Substitutions in a minibinder against a Streptomyces GYD domain-containing protein

The target was a GYD domain-containing protein from Streptomyces.

Target sequence: MGKWIVVAQYGKGETYFTEVLRRLTGTRDEALEALRAATLTYGAPMREKWREVYRFPGGDSYLVIVKGAVSLTEYRIGIAEKVWDSNDPAVAKAVDASEGTYQDTPPAG

Starting sequence of the 70-residue minibinder: MEIRIDDDSKIEIERLAPGLYYAAFYERDEDSDDPDDFLLWASFYKLSDSIDAVIARAYAIYRRIAARRQ

The predicted pose of the binder on its target:
């Protein structure tokens, strides 16, 4: 169990975008299912001509290329687990209990 | 700069450098005990010489993305 986001990142013209598509609590497999669903529909233009979906090694992010009538856009879409939240110490505790590594003490300053 | 859309939504715009802006889109976290907790749901970086153009772009993006999230 963990807290996950599905996130898309892409550039268009003079602008670079990040969008959180989903927030969910669940297993990595549940987050991957949400990710796969998003790759099939995200960024669909009014008249979509074709879509190609490529999975990166590791399986937690995808390159999605979408052609509309007058547009061609490339999206990077992936999942990320929340491993730290300054306002909710239970997040880091849950990750540490499952992995044992993220809560390592920072180097002495 | 903060642009409050309604009680549950706001846009924050910051000039990071001459000709470069960052905009962030927030919605209130309805699952939080703190009514001032907001969640980022979109952002962009934009090259522009005009804050007015960035503001207009932010409103246009907000409307498009918010409609899709409905």
């Amino acid at each position: 169990m963990g807290k996950w986001i599905v996130v898309a990142q892409y550039g268009k013209g003079e602008t670079y975008f990040t969008e959180v598509l989903r927030r969910l609590t669940g297993t990595r497999d549940e987050a991957l299912e949400a990710l796969r669903a998003a790759t099939l529909t995200y960024g669909a233009p009014m008249r979509e001509k074709w879509r190609e979906v490529y999975r990166f090694p590791g399986g937690d992010s995808y390159l999605v290329i979408v052609k509309g009538a007058v547009s061609l856009t490339e999206y990077r879409i992936g999942i990320a687990e929340k491993v730290w939240d300054s306002n909710d110490p239970a997040v880091a505790k849950a990750v540490d209990a499952s992995e044992g590594t993220y809560q390592d003490t920072p180097p002495a300053g | 700069m903060e642009i409050r859309i309604d009680d549950d939504s706001k846009i924050e715009i910051e000039r990071l450098a001459p000709g470069l802006y960052y905009a962030a889109f927030y919605e209130r976290d309805e699952d939080s005990d703190d009514p001032d907790d907001f969640l980022l749901w979109a952002s962009f970086y934009k090259l522009s010489d005009s804050i007015d153009a960035v503001i207009a772009r932010a409103y246009a993006i907000y409307r498009r993305i918010a409609a899709r999230r409905q």

All structures and substitution effects were obtained by computation, and none was measured experimentally.

The first design changed Arg57 to Gln in the binder's helix and ranked higher than the starting sequence. Arginine had only grazed target Thr15. Glutamine lightly touched both Thr15 and Phe17 of the target, and binder Lys46 gained a hydrogen bond to Thr15. Removing a long, positively charged neighbor may have let the lysine settle there. This design became the parent sequence, the best so far and the basis for further substitutions.

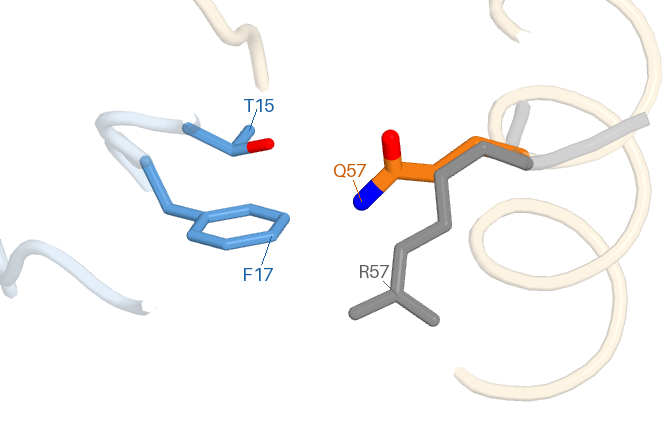
Arg57 to Gln is shown with the old side chain in gray, the new one in orange, and target Thr15 and Phe17 in blue. The close-ups each come from a single predicted structure, whose polar contacts are dashed; the text follows the consensus of the predictions, so the two can differ.

Changing Phe44 to Asn, in the binder's fourth strand, was computed to be unfavorable and was not kept. Asparagine still rested against target Thr15 and Phe17, but binder Lys46 lost its hydrogen bond to Thr15. A small polar amide was probably a poorer partner for the target's aromatic ring than a hydrophobic side chain.

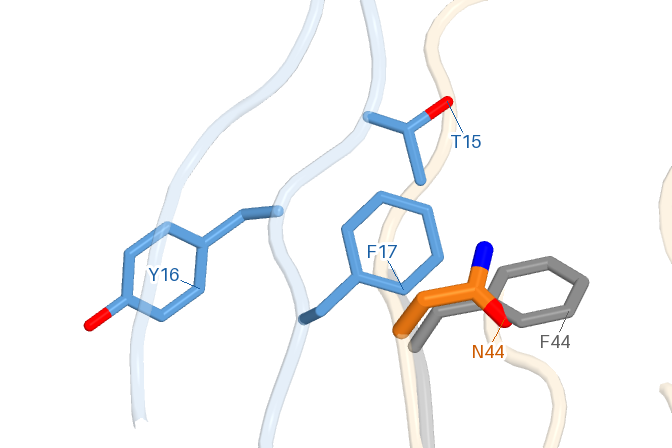
Phe44 to Asn is shown with target Thr15, Tyr16 and Phe17.

The helix substitution Ile61 to Thr brought a large predicted gain and entered the parent sequence. Isoleucine had packed against target Phe17, whereas threonine hardly reached it. No added contact accounted for the gain, although a smaller side chain may have relieved crowding beside the ring.

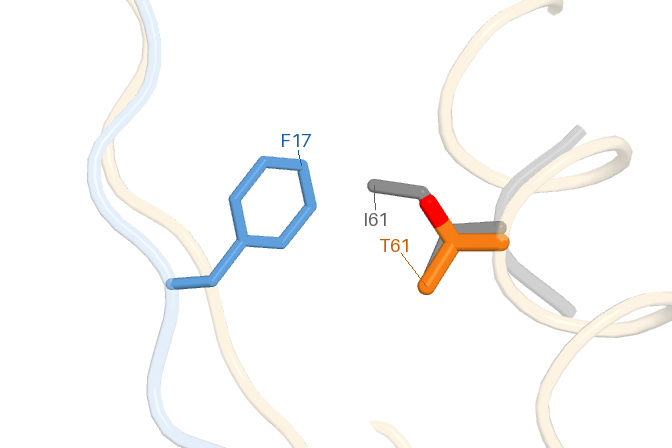
Ile61 to Thr is shown beside target Phe17.

A design combining Pro35 to Asp, Leu39 to Val, Tyr45 to Arg and Leu47 to Asp ranked far lower and was discarded. Loop position 35 made no stable target contact in either form. In the fourth strand, Val39 still lay against target Arg23, and Arg45 and Asp47 kept the backbone hydrogen bonds to target Tyr16 and Glu14. The contacts did not explain the loss, and no single substitution could be blamed.

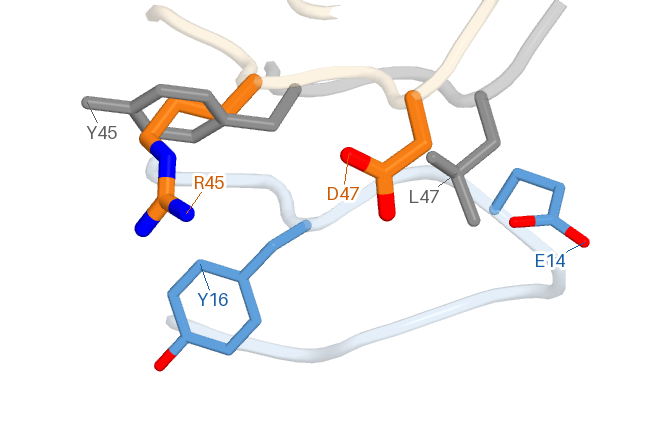
Tyr45 to Arg and Leu47 to Asp are shown with target Glu14 and Tyr16.

With Leu39 changed to Tyr, the design was expected to be a weaker binder, and leucine was retained. Both residues packed against target Arg23, but with tyrosine present, the backbone of binder Leu40 no longer hydrogen-bonded to that arginine. The bulkier ring may have disturbed this end of the strand.

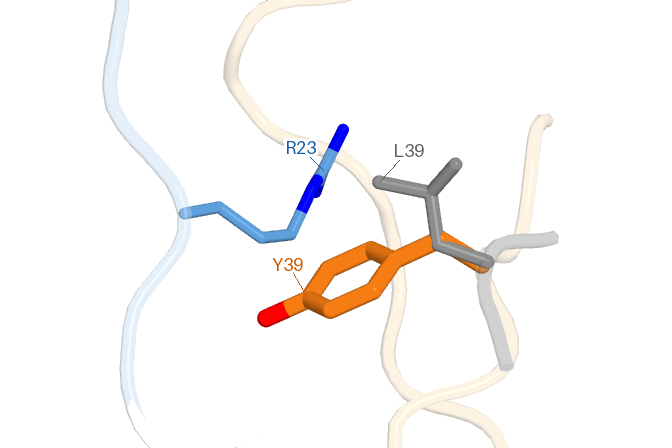
Leu39 to Tyr is shown next to target Arg23.

Changing Thr61 to Lys produced a large predicted loss, so threonine stayed. Lysine turned the faint contact with target Phe17 into full packing and formed a salt bridge with target Glu19, while binder Arg64 lost its own bridge to that glutamate. The new charge pair thus seemed merely to displace an existing one. Like isoleucine, lysine touched Phe17 more and ranked below threonine, suggesting that this site suited a small residue.

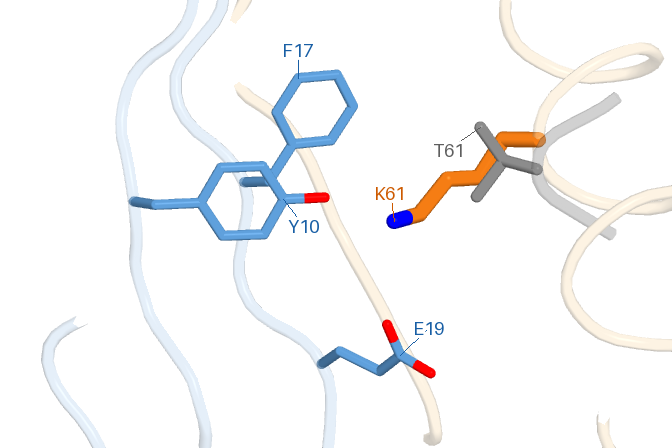
Thr61 to Lys is shown with target Tyr10, Phe17 and Glu19.

In the fourth strand, Trp41 to Glu left the ranking essentially unchanged and was not adopted. The backbone hydrogen bond with target Val20 persisted, while tryptophan's packing against target Val20 and Arg23 gave way to a salt bridge with Arg23. In this parent sequence, the charge pair apparently made up for the missing ring.

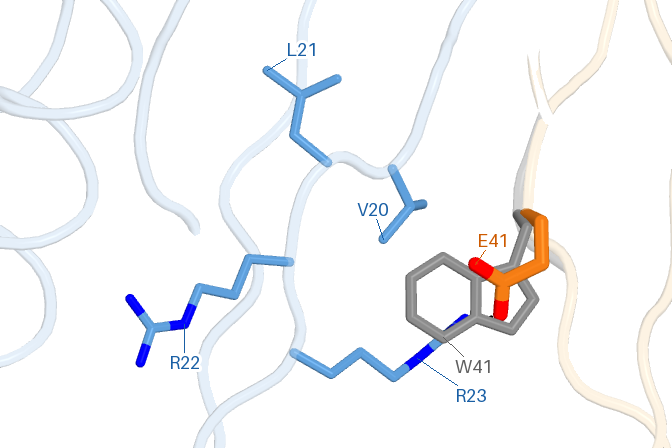
Trp41 to Glu is shown with target Val20, Leu21, Arg22 and Arg23.

Made together, Phe25 to Tyr, Asp33 to Pro, Tyr62 to Ala and Ile65 to Val were computed to be favorable, and all four were carried forward. Binder positions 25 in the third strand, 33 in a loop and 62 in the helix had no persistent target contact before or after. Helix position 65 only brushed target Glu19 in both forms. The benefit may have arisen within the binder's own fold, but it could not be assigned to any one substitution.

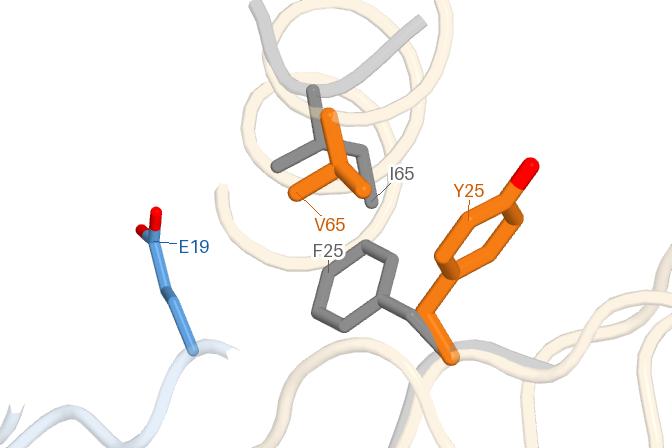
Ile65 to Val and Phe25 to Tyr are shown with target Glu19.

The design with Leu40 changed to Ala ranked about level with the new parent sequence and was not kept. The hydrogen bond to target Arg23 survived, as it came from the binder's backbone. Binder Gln57 lost the hydrogen bond and packing it had by then established with target Thr15, and binder Arg68 lost a hydrogen bond to the backbone of target Val20, at no evident cost.

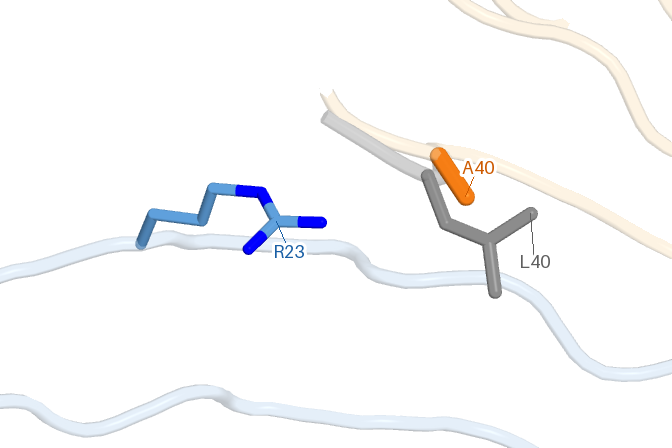
Leu40 to Ala is shown beside target Arg23.

Further along the strand, Lys46 to Gly gave a predicted loss and was set aside. Lysine had packed against target Thr15 and hydrogen-bonded to it, whereas glycine only skimmed target Glu14 and Thr15. Binder Gln57 also stopped packing against Thr15, and new packing of binder Val65 and Arg68 against target Glu19 did not compensate. Besides removing side-chain contacts, the flexible glycine may have loosened the strand.

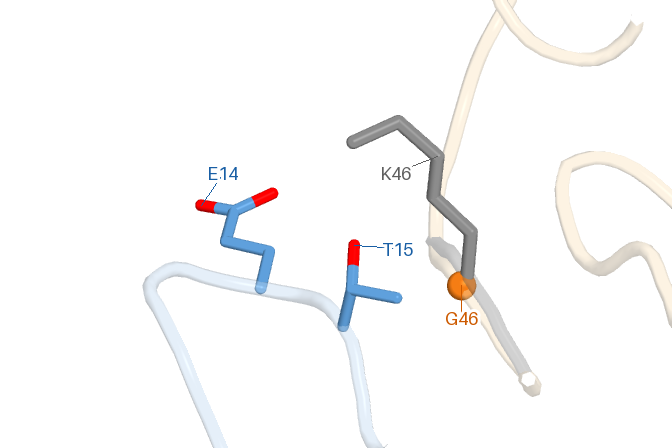
Lys46 to Gly is shown with target Glu14 and Thr15.

When Gln57 was changed to Pro, the design ranked lower, and glutamine was retained. Its hydrogen bond and packing with target Thr15 disappeared, and proline made no lasting target contact. Binder Lys46 also ceased to pack against Thr15, although binder Val65 gained packing with target Glu19. Proline, lacking a backbone amide hydrogen, may have distorted the helix.

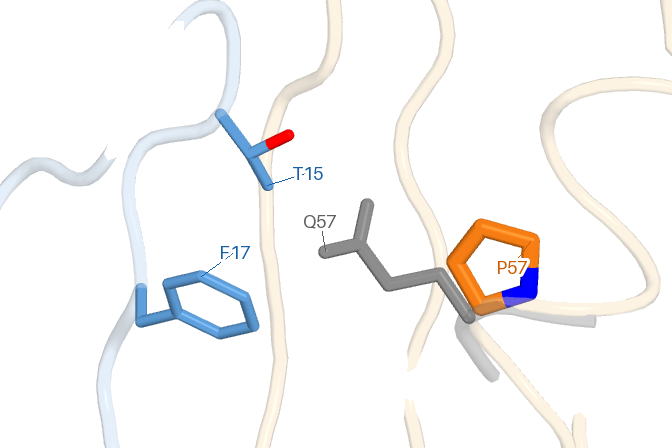
Gln57 to Pro is shown near target Thr15 and Phe17.

The substitution Trp41 to Phe was computed to be unfavorable and was dropped. In this parent sequence, tryptophan lay across target Val20, Arg22 and Arg23, while phenylalanine kept only the backbone hydrogen bond with Val20. Binder Gln57 lost its contacts with target Thr15, and binder Arg68 its bond to Val20. Those secondary losses had been tolerated with Ala40, so the smaller ring's reduced coverage was the likelier cause.

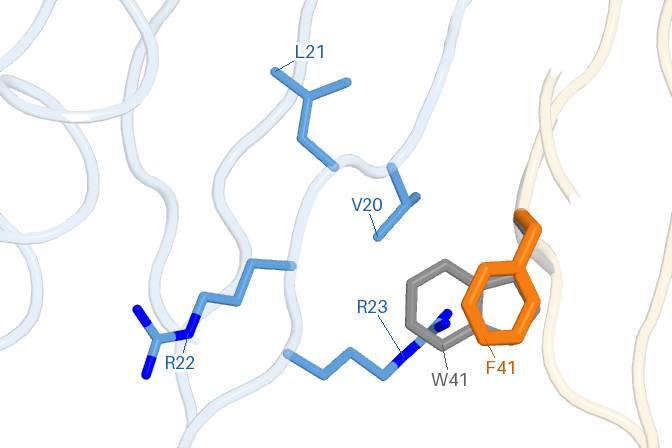
Trp41 to Phe is shown with target Val20, Leu21, Arg22 and Arg23.

In the helix, Val65 to Asn was computed to be neutral and was not taken up. Valine had grazed target Glu19, and asparagine grazed both Glu19 and target Val20. The contacts of binder Gln57 with target Thr15 and the bond from binder Arg68 to Val20 were again lost. Position 65 appeared peripheral enough to accept a polar residue.

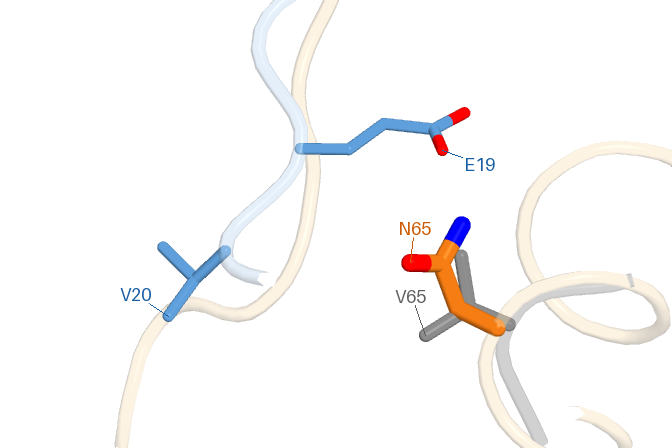
Val65 to Asn is shown with target Glu19 and Val20.

A design carrying Leu39 to Ile, Leu40 to Pro, Ser43 to Asn and Phe44 to Arg was expected to be a much weaker binder and was rejected. It could not be placed reliably on the target, so its contacts were unknown. In the parent sequence, positions 39 and 40 had engaged target Arg23, Ser43 had paired with the backbone of target Thr18, and Phe44 had covered target Thr15 and Phe17. A proline in the pairing strand and a charge at a hydrophobic site were plausible causes, but neither was isolated.

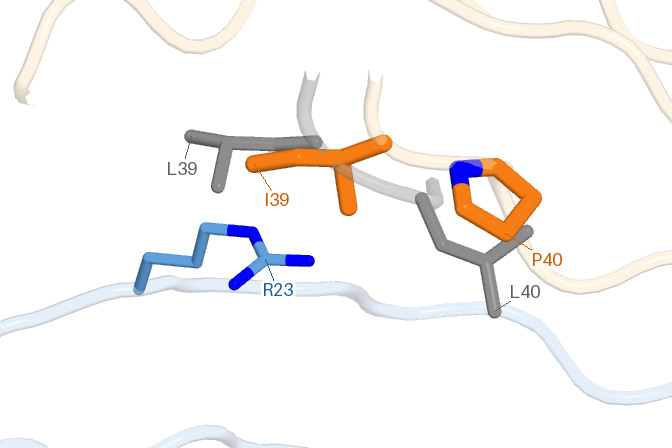
Leu39 to Ile and Leu40 to Pro are shown with target Arg23, with the variant overlaid on the pose of the parent sequence.

Changing Tyr45 to Asn made no appreciable difference to the ranking, and the parent sequence stood. Either residue paired with target Tyr16 through backbone hydrogen bonding, which suggested that the main chain mattered more here than the ring.

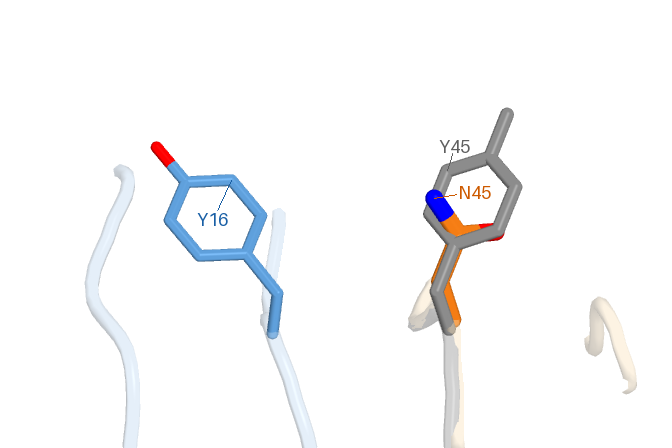
Tyr45 to Asn is shown beside target Tyr16.

With Phe44 changed to Leu, the design was expected to bind about as well as the parent sequence, which was kept. Leucine preserved the packing against target Thr15 and Phe17, though binder Arg68 lost its bond to the backbone of target Val20. Set against the predicted loss with asparagine, this implied that hydrophobicity mattered more than aromaticity at position 44.

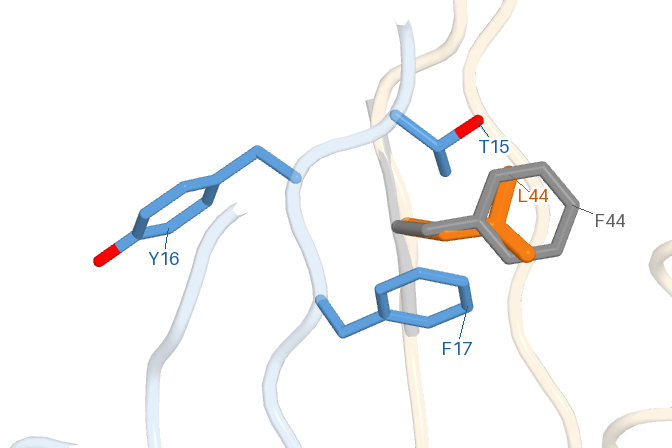
Phe44 to Leu is shown with target Thr15, Tyr16 and Phe17.

Trp41 to Glu was made again, now in the parent sequence containing Tyr25, Pro33, Ala62 and Val65, and ranked lower. As before, glutamate kept the backbone bond with target Val20 and formed a salt bridge with target Arg23. Here, however, the tryptophan it replaced had also covered target Arg22, and binder Gln57 lost its contacts with target Thr15. The same salt bridge probably had more to compensate for in this background, and tryptophan was retained.

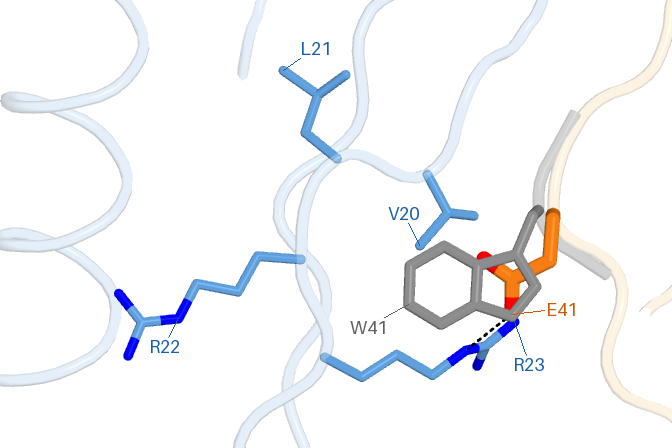
Trp41 to Glu is shown alongside target Val20, Leu21, Arg22 and Arg23.

Gln57 to Val yielded neither a clear predicted gain nor a loss and was not carried forward. Glutamine's hydrogen bond and packing with target Thr15 were exchanged for nonpolar packing against target Phe17. The position seemed able to use either target residue, given a modestly sized side chain that did not break the helix.

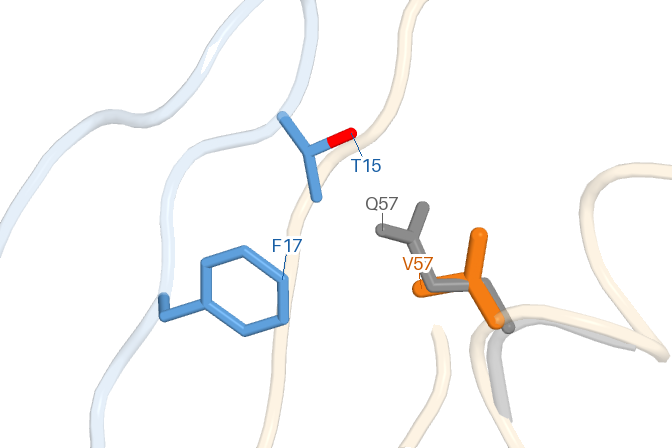
Gln57 to Val is shown with target Thr15 and Phe17.

The combination of Ser32 to Asp, Trp41 to Leu, Tyr45 to Arg and Gln57 to Arg was computed to be strongly unfavorable and was discarded. No dependable model of the complex emerged. Loop residue Ser32 had made no stable target contact, whereas Trp41 had covered target Val20, Arg22 and Arg23, Tyr45 had paired with target Tyr16, and Gln57 had engaged target Thr15. Earlier single substitutions cast suspicion on positions 41 and 57, but the four effects could not be separated.

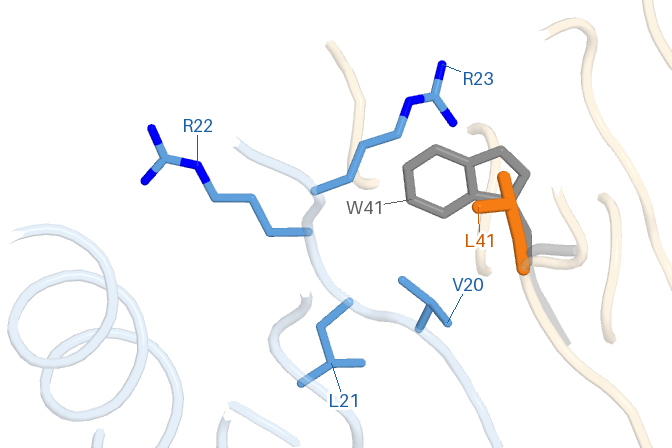
Trp41 to Leu is shown with target Val20, Leu21, Arg22 and Arg23.

The best design overall carried Phe25 to Tyr, Asp33 to Pro, Arg57 to Gln, Ile61 to Thr, Tyr62 to Ala and Ile65 to Val. It ranked far higher than the starting sequence, and its interface was predicted with confidence.

Final sequence: MEIRIDDDSKIEIERLAPGLYYAAYYERDEDSPDPDDFLLWASFYKLSDSIDAVIAQAYATARRVAARRQ

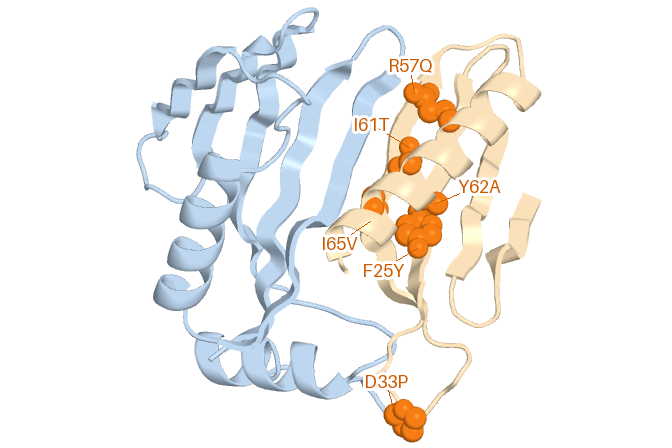
The final complex is shown with the target in pale blue, the binder in pale orange, and side chains that differ from the start as orange spheres.

Taken together, the predictions favored a binder whose fourth strand paired with the target, with backbone hydrogen bonds from positions 41, 43, 45 and 47 to target Val20, Thr18, Tyr16 and Glu14. Along that strand they favored tryptophan at 41 to span target Val20, Arg22 and Arg23, a hydrophobic residue at 44 against target Thr15 and Phe17, lysine at 46 beside Thr15, and leucine over tyrosine at 39. Positions 40 and 45, which bonded through their backbones, tolerated smaller side chains.

In the binder's helix, the predictions favored glutamine or valine at 57 and a small residue such as threonine at 61, with Arg64 and Arg68 supplying salt bridges to target Glu19. They disfavored arginine or proline at 57, larger residues at 61 even when these added contacts, and, in the pairing strand, a smaller ring at 41, a small polar residue at 44 or glycine at 46.